Target, a DUF5615 domain-containing protein from bacteria: MKILFDEDVPWKLFRWFPHHDVQSVVGREWGGVKNGALLQLIEQEGFDVFLTGDKNMSDQQRLSGRPFAVLVLSAINWPVIRPHVSKRVAAIESSGPGTVTVVECGEFQKRRR
Starting binder, a minibinder of 90 residues: QVYIPVPESSGDFKKAKAFRDFLMRSAEKGTNQELLDILEKYDINFDFDKNEDTVYLSVDIKDPKAVKIFISILKKLGLTLALADILSYL

The site on the target was mixed. One helix offered W11 and F14 as greasy surface, with the basic K12 and R15 beside them. A neighboring strand brought S24 and V26, and the loop from D6 to P10 added acidic charge. Further off lay a second patch: N77, W78, P79 and F108. The starting binder covered the first region mainly with its helix 1, where M24 sat among the target's F5, W11, F14 and V26, and with its helix 2, where E40 paired with the target's R15. Everything below, structures and binding outcomes alike, was computed; nothing was measured in the laboratory.

The first variant carried three replacements: Q1Y, M24I and N45Y. In the starting design, Q1 had no steady contact with the target. M24, on helix 1, lay against the target's F5, V9, W11, F14, S24 and V26. N45, on strand 2, hydrogen-bonded to the target's K12 and rested on P79. As a result of the three replacements, affinity toward the target was predicted to be lost, so the start remained the incumbent. The modelled pose shifted. I24 kept only W11, F14 and V26, while Y45 covered K12, W78 and P79 without the hydrogen bond. Isoleucine is shorter in reach than methionine, which probably explains the thinner contact at position 24, but the three changes could not be separated.

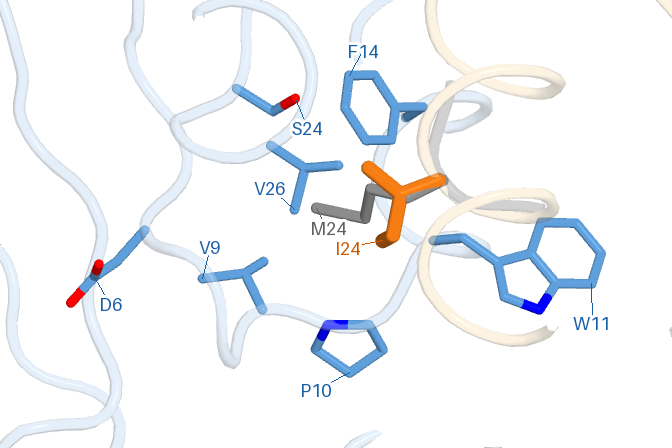
Close-up of M24I, with the old side chain in gray, the new one in orange and the target's D6, V9, P10, W11, F14, S24 and V26 in blue. Here and below, any dashes link polar atoms that lie close in one sampled model; some don't hold up in repeat predictions, and the text doesn't count them.

The next variant, again built on the start, combined R20K, Q33L and E40D. The R20 side chain, on helix 1, hydrogen-bonded to the backbone of the target's E7 and V9. On helix 2, Q33 hydrogen-bonded to the target's R15, and E40 formed a salt bridge with R15 while lying along K12. The variant was thought to leave this binder less able to bind the target, and the start stayed in place. K20 made only slight contact with E7, and L33 only slight contact with R15. D40 held its salt bridge but left K12. The likely cost was polar: leucine cannot hydrogen-bond through its side chain, and lysine did not recover the bonds of arginine.

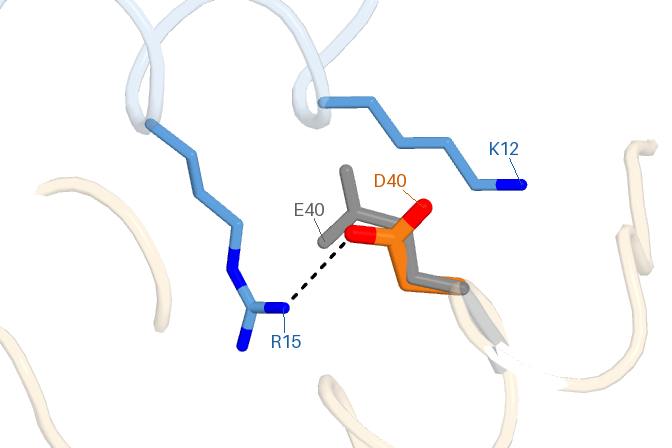
Close-up of E40D beside the target's K12 and R15.

Y3R, E28K and D47E came next, once more on the start. Y3, on strand 1, had little contact, grazing the target's R111 and R112, and D47, on strand 2, did no more than brush P10. E28, on helix 1, was far busier: it lay against the target's F14, Q23 and S24 and hydrogen-bonded to S24, at both its side chain and its backbone. Scoring the trio suggested poorer binding to the target, and the start was kept. R3 and E47 both reached the target's N77, yet K28 lost both bonds to S24 and settled along F14, V22 and Q23. Exchanging an acid for a base at position 28 plausibly cost those bonds, though the other two replacements may have contributed.

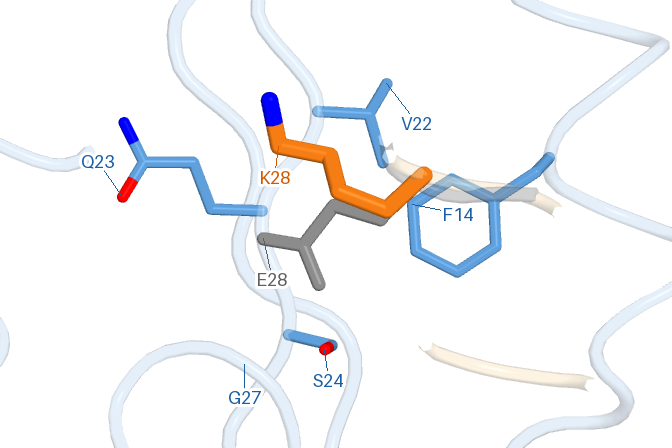
Close-up of E28K with the target's F14, V22, Q23, S24 and G27.

A single replacement followed on the start: L39Q. L39, on helix 2, had rested on the target's W11. Following L39Q, the target was expected to be bound better than by the incumbent, and the variant took over that role. Q39 still lay against W11, and its backbone now hydrogen-bonded to the target's K12. That backbone bond had also appeared with L39 in the two preceding variants, so it cannot account for the gain by itself. Perhaps a polar side chain simply suited the edge of this tryptophan better than a greasy one.

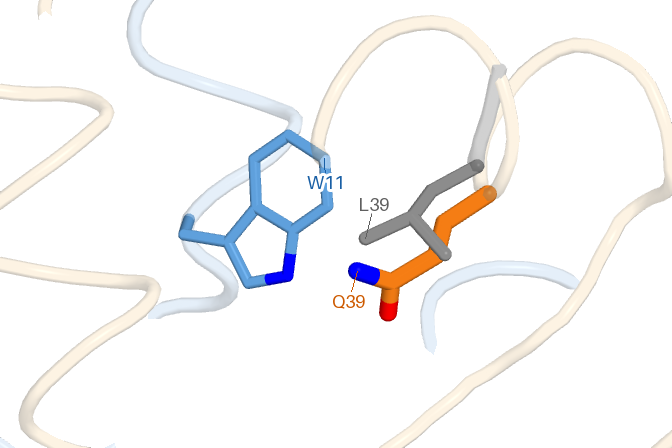
Close-up of L39Q against the target's W11.

On the L39Q design, P5M, K17Q and R20A were made together. P5, on strand 1, had no steady contact with the target. K17, on helix 1, formed a salt bridge with the target's E7, and the R20 side chain still hydrogen-bonded to the backbone of E7 and V9. As a result of these replacements, affinity toward the target was predicted to be lost by a wide margin, and the L39Q design stood. The model gave no dependable placement for the variant, so no new contacts could be read. Two of the changes removed positive charge facing an acidic loop, a plausible cause, but P5M was not ruled out.

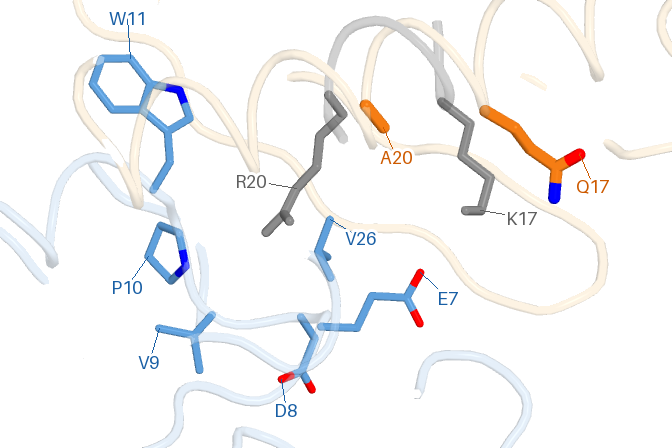
Close-up of K17Q and R20A, the variant laid onto the earlier design's pose, with the target's E7, D8, V9, P10, W11 and V26.

Two neighbors on strand 2 changed next, D47N and F48Y. In the incumbent, D47 sat against the target's P10 and F48 against its E7. The D47N, F48Y variant was thought to leave this binder better able to bind the target, and it became the incumbent. The N47 side chain hydrogen-bonded to the backbone of the target's W78 and lay against N77, while Y48 covered both E7 and D8. Asparagine's uncharged amide and tyrosine's hydroxyl both suit polar surroundings, which may be why the pair did well; neither was tested alone.

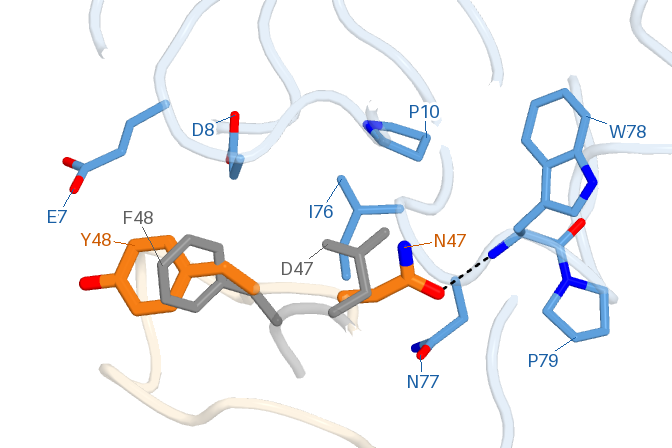
Close-up of D47N and F48Y with the target's E7, D8, P10, I76, N77, W78 and P79.

E40D returned, this time alone and on the new incumbent. Here E40 lay along the target's W11, K12 and R15 and kept its salt bridge with R15. Scoring E40D suggested unchanged binding to the target, and the incumbent was retained. D40 lost the broader contact but held the salt bridge. The shorter acid kept its charge, which was probably enough.

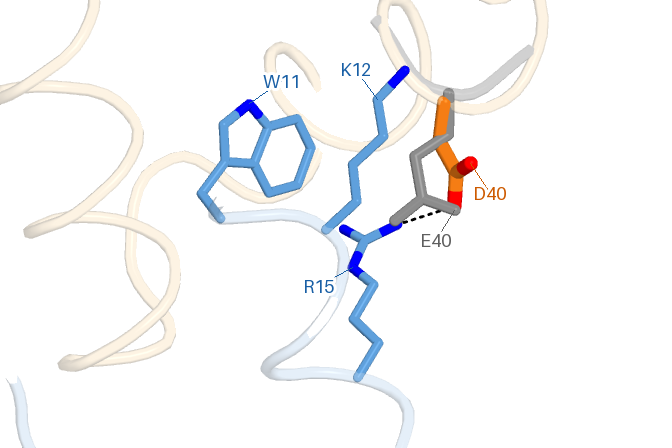
Close-up of E40D with the target's W11, K12 and R15.

R20W and Y48L were then combined on the same incumbent. The R20 side chain hydrogen-bonded to the backbone of the target's E7 and V9, and Y48 rested on E7 and D8. Following these replacements, the target was expected to be bound far worse than by the incumbent, which stayed. W20 kept a bond to the backbone of E7 and lay against D8 and V9, and L48 still met E7 and D8. Elsewhere, the binder's Y3 let go of the target's N77, P79 and F108. Trading a charged and a polar side chain for greasier ones beside acidic residues may have hurt, but the two effects were not separated.

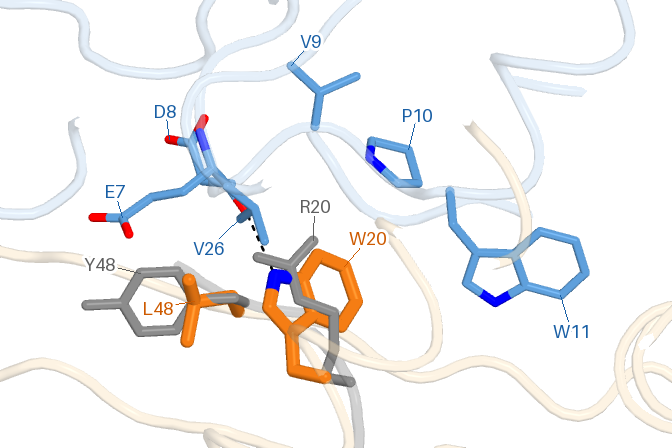
Close-up of R20W and Y48L with the target's E7, D8, V9, P10, W11 and V26.

Position 40 changed again, alone, with E40M. The glutamate's contacts were as before: W11, K12 and R15 on the target, with the salt bridge to R15. As a result of E40M, affinity toward the target was predicted to be neither gained nor lost, and the incumbent held. M40 gave up the salt bridge but lay against K12, R15 and W16. Greasy contact apparently made up for the missing charge.

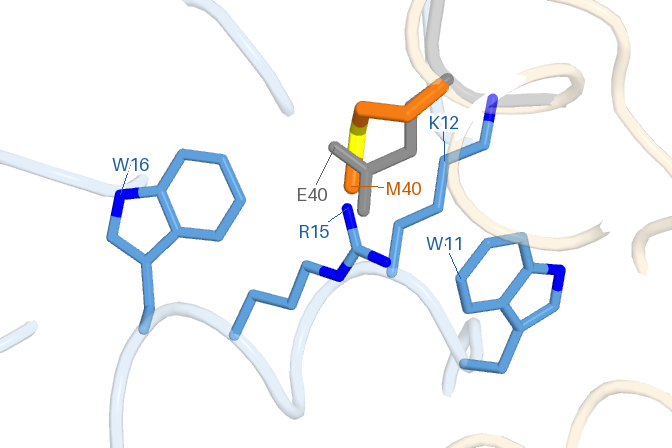
Close-up of E40M with the target's W11, K12, R15 and W16.

E28D was another lone replacement. E28 lay against the target's F14, Q23 and S24 and hydrogen-bonded to S24 at both side chain and backbone. The E28D variant was thought to leave this binder just as able to bind the target, and the incumbent was not displaced. D28 kept both bonds to S24 and its contact with F14, though it no longer lay against Q23. The retained acid group is the likely reason so little changed.

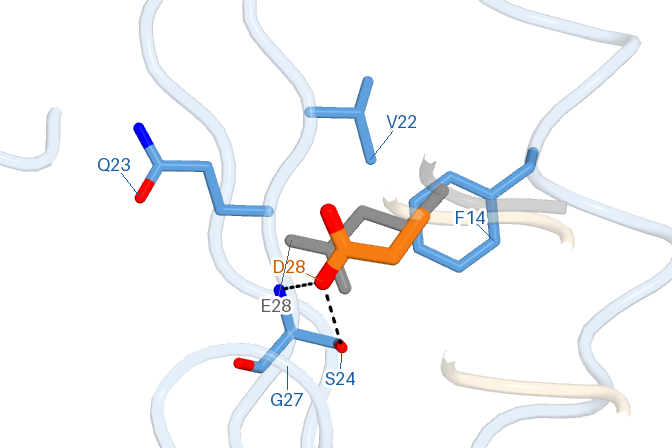
Close-up of E28D with the target's F14, V22, Q23, S24 and G27.

The same position then took a lysine, in a trio of E28K, K50L and Y56E. E28 had the contacts just described. K50, in a loop, formed a salt bridge with the target's D6 and touched D8, while Y56, on strand 3, rested on F108. Scoring the trio suggested far poorer binding to the target, and the incumbent remained. No trustworthy pose emerged, so the new side chains could not be placed. K50L removed a positive charge from an acidic spot and Y56E removed an aromatic ring from F108; either, or E28K, could have done the damage.

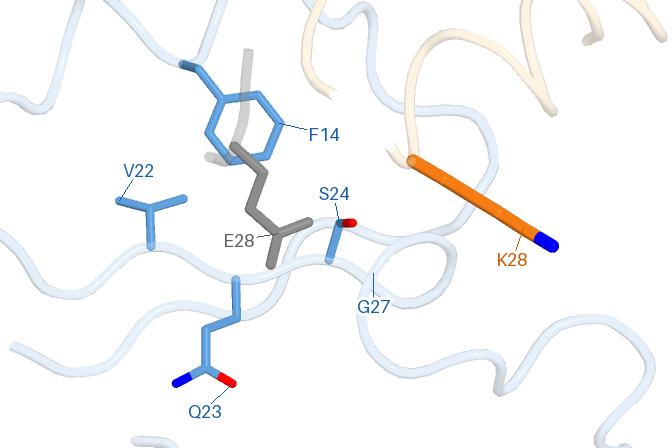
Close-up of E28K, the variant laid onto the earlier design's pose, with the target's F14, V22, Q23, S24 and G27.

A further single replacement at position 40 was E40Y, starting from the same contacts with the target's W11, K12 and R15. Following E40Y, the target was expected to be bound as well as by the incumbent, which was kept. Y40 lost the salt bridge, yet it covered W11, K12, R15 and W16, and its side chain hydrogen-bonded to the backbone of K12. The large aromatic ring plausibly offset the lost charge.

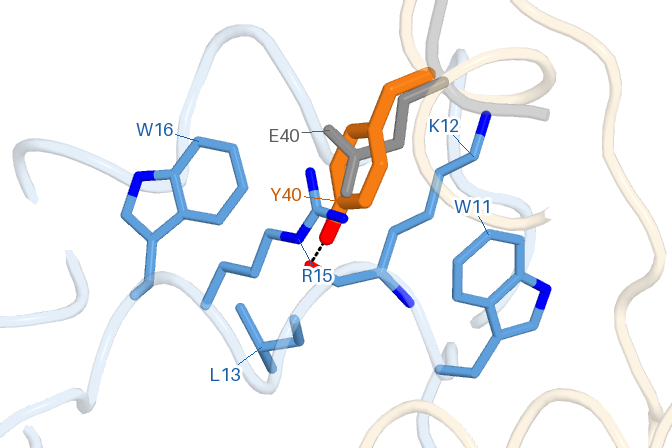
Close-up of E40Y with the target's W11, K12, L13, R15 and W16.

L23Y and D37A were paired next. L23, on helix 1, rested on the target's W11; D37, on helix 2, formed a salt bridge with R15. As a result of the pair, affinity toward the target was predicted to be neither gained nor lost, and the incumbent carried on. Y23 still met W11, while A37 touched nothing steadily, and the bond between the binder's Q33 and the target's R15 also disappeared. E40 still paired with R15, which may be why losing D37's charge mattered so little.

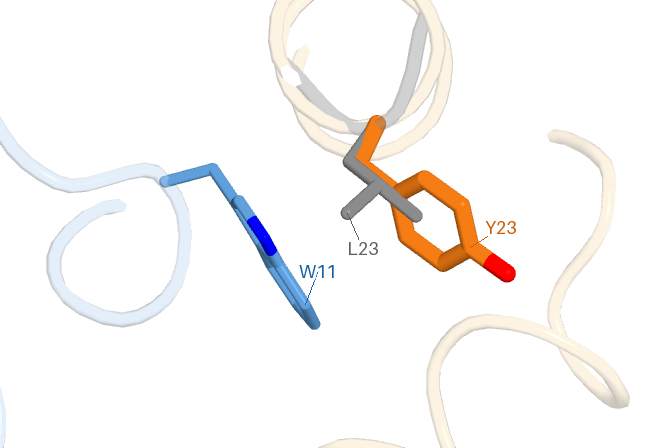
Close-up of L23Y against the target's W11.

Another pair was K17R with S58D. K17 formed its salt bridge with the target's E7, and S58, on strand 3, only grazed P79. The K17R, S58D variant was thought to leave this binder just as able to bind the target, so the incumbent did not change. R17 preserved the salt bridge, and D58 lay against P79. The N47 side chain lost its bond to the backbone of W78, while K50 gained a salt bridge with E7. Lysine and arginine are both positively charged, which fits the steady result at position 17.

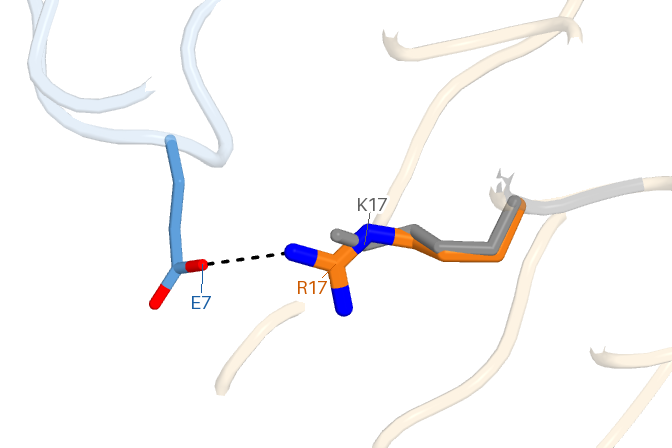
Close-up of K17R beside the target's E7.

Q1P, L23N and S88T were introduced together. In this incumbent Q1 lay against the target's P79, L23 rested on W11, and S88, on helix 4, had no steady contact. Scoring the trio suggested better binding to the target, and this variant became the incumbent. P1 and N23 kept the same partners, and T88 still touched nothing. The bonds from Q33 and D37 to the target's R15 were lost. The contacts therefore do not explain the improvement, and no single replacement can claim it.

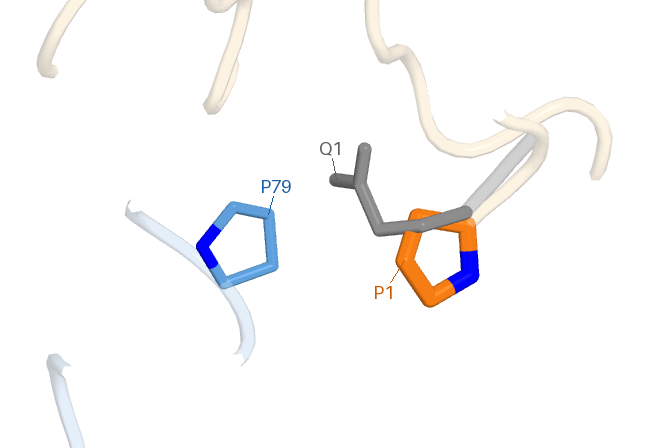
Close-up of Q1P against the target's P79.

On this newest incumbent, N23L, E40D and N51S were combined. N23 lay against the target's W11, E40 paired with R15 and covered W11 and K12, and N51, in a loop, hydrogen-bonded to D54. Following the replacements, the target was expected to be bound as well as by the incumbent, which stayed. L23 kept W11 and D40 kept the salt bridge, but S51 lost D54. In exchange, Q33 and D37 regained their bonds to R15, and D43 formed a salt bridge with K12. These gains may have balanced the loss.

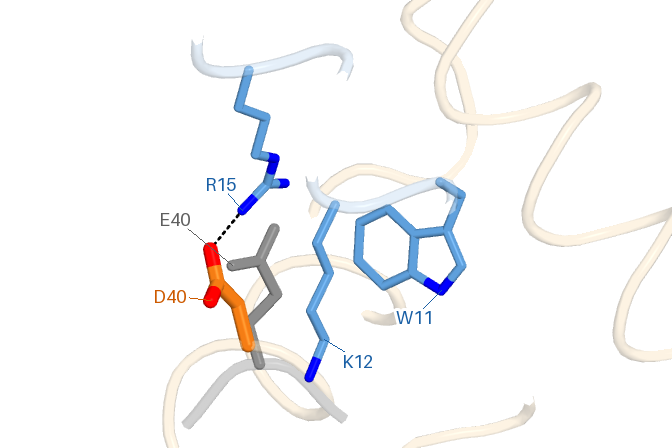
Close-up of E40D with the target's W11, K12 and R15.

Y3M, R25W and E28Y came next. Y3 lay against the target's N77, P79 and F108, R25 against V26, and E28 against F14, Q23 and S24 with its two bonds to S24. As a result of this trio, affinity toward the target was predicted to be lost by a wide margin, and the incumbent was kept. M3 held all three of its partners, W25 moved to G27, and Y28 met F14, Q23 and G27 but formed no bond to S24. The loss of the acid at position 28 is a reasonable suspect, though R25W changed at the same time.

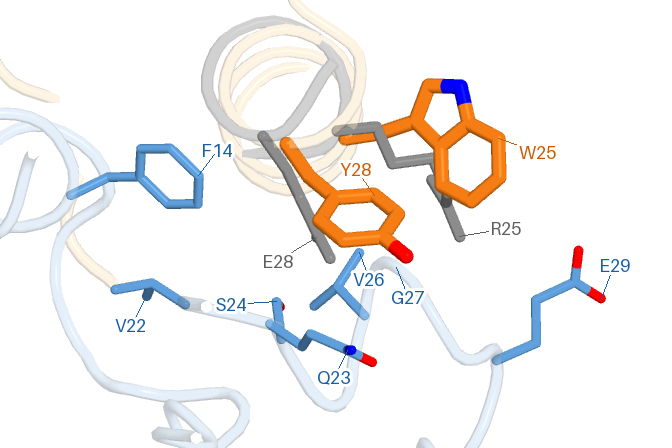
Close-up of R25W and E28Y with the target's F14, V22, Q23, S24, V26, G27 and E29.

The last variant paired D21V with Y89H. D21, on helix 1, lay against the target's V26 but sat close to E7, a residue of like charge. Y89, on helix 4, rested on R113. The D21V, Y89H variant was thought to leave this binder far less able to bind the target, and the incumbent stood. The model settled on no reliable pose. Removing a like charge might have been expected to help, so the contacts do not explain this result.

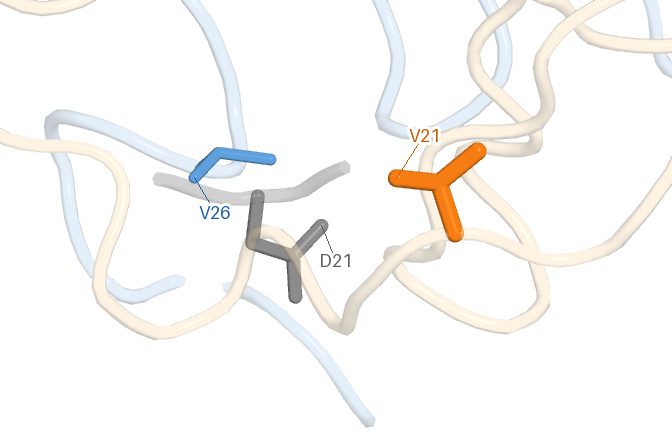
Close-up of D21V, the variant laid onto the earlier design's pose, with the target's V26.

The best design was therefore the one carrying L39Q, D47N, F48Y, Q1P, L23N and S88T, and it was predicted to bind far better than the start.
Final binder: PVYIPVPESSGDFKKAKAFRDFNMRSAEKGTNQELLDIQEKYDINFNYDKNEDTVYLSVDIKDPKAVKIFISILKKLGLTLALADILTYL

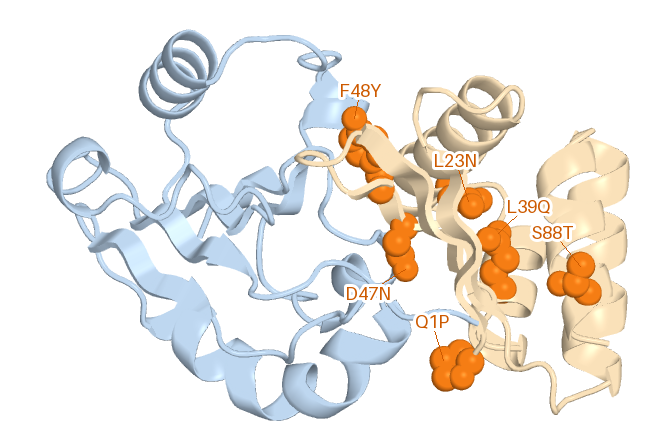
The whole final complex, with the target in pale blue, the binder in pale orange and the side chains that differ from the start as orange spheres.

Taken together, the predictions favored a binder that met each part of this target in kind. Beside the acidic loop at D6, E7 and D8, they favored positive charge at positions 17 and 50 and arginine at 20. Arginine also served at 17, whereas every variant that changed R20 or neutralized K17 or K50 fell behind, always in company with other replacements. At position 28 an acid that could bond to S24 looked best: aspartate was tolerated alone, while lysine and tyrosine appeared only in losing groups.

Against W11, glutamine at 39 was the one gain isolated to a single replacement. Position 23 accepted leucine, tyrosine or asparagine, and methionine at 24 filled the space between W11, F14 and V26, with isoleucine seen only in a weaker trio. Position 40 was permissive, since aspartate, methionine and tyrosine each matched glutamate when tested alone. Along the second patch and the nearby loop, asparagine at 47 and tyrosine at 48 improved the design as a pair, and tyrosines at 3 and 56 covered F108.

What the predictions advised against was stripping positive charge from the side facing E7 and D6, or replacing the acid that meets S24. D21 and Y89 also seemed best left alone, although the one variant that changed them did not show which mattered, or why.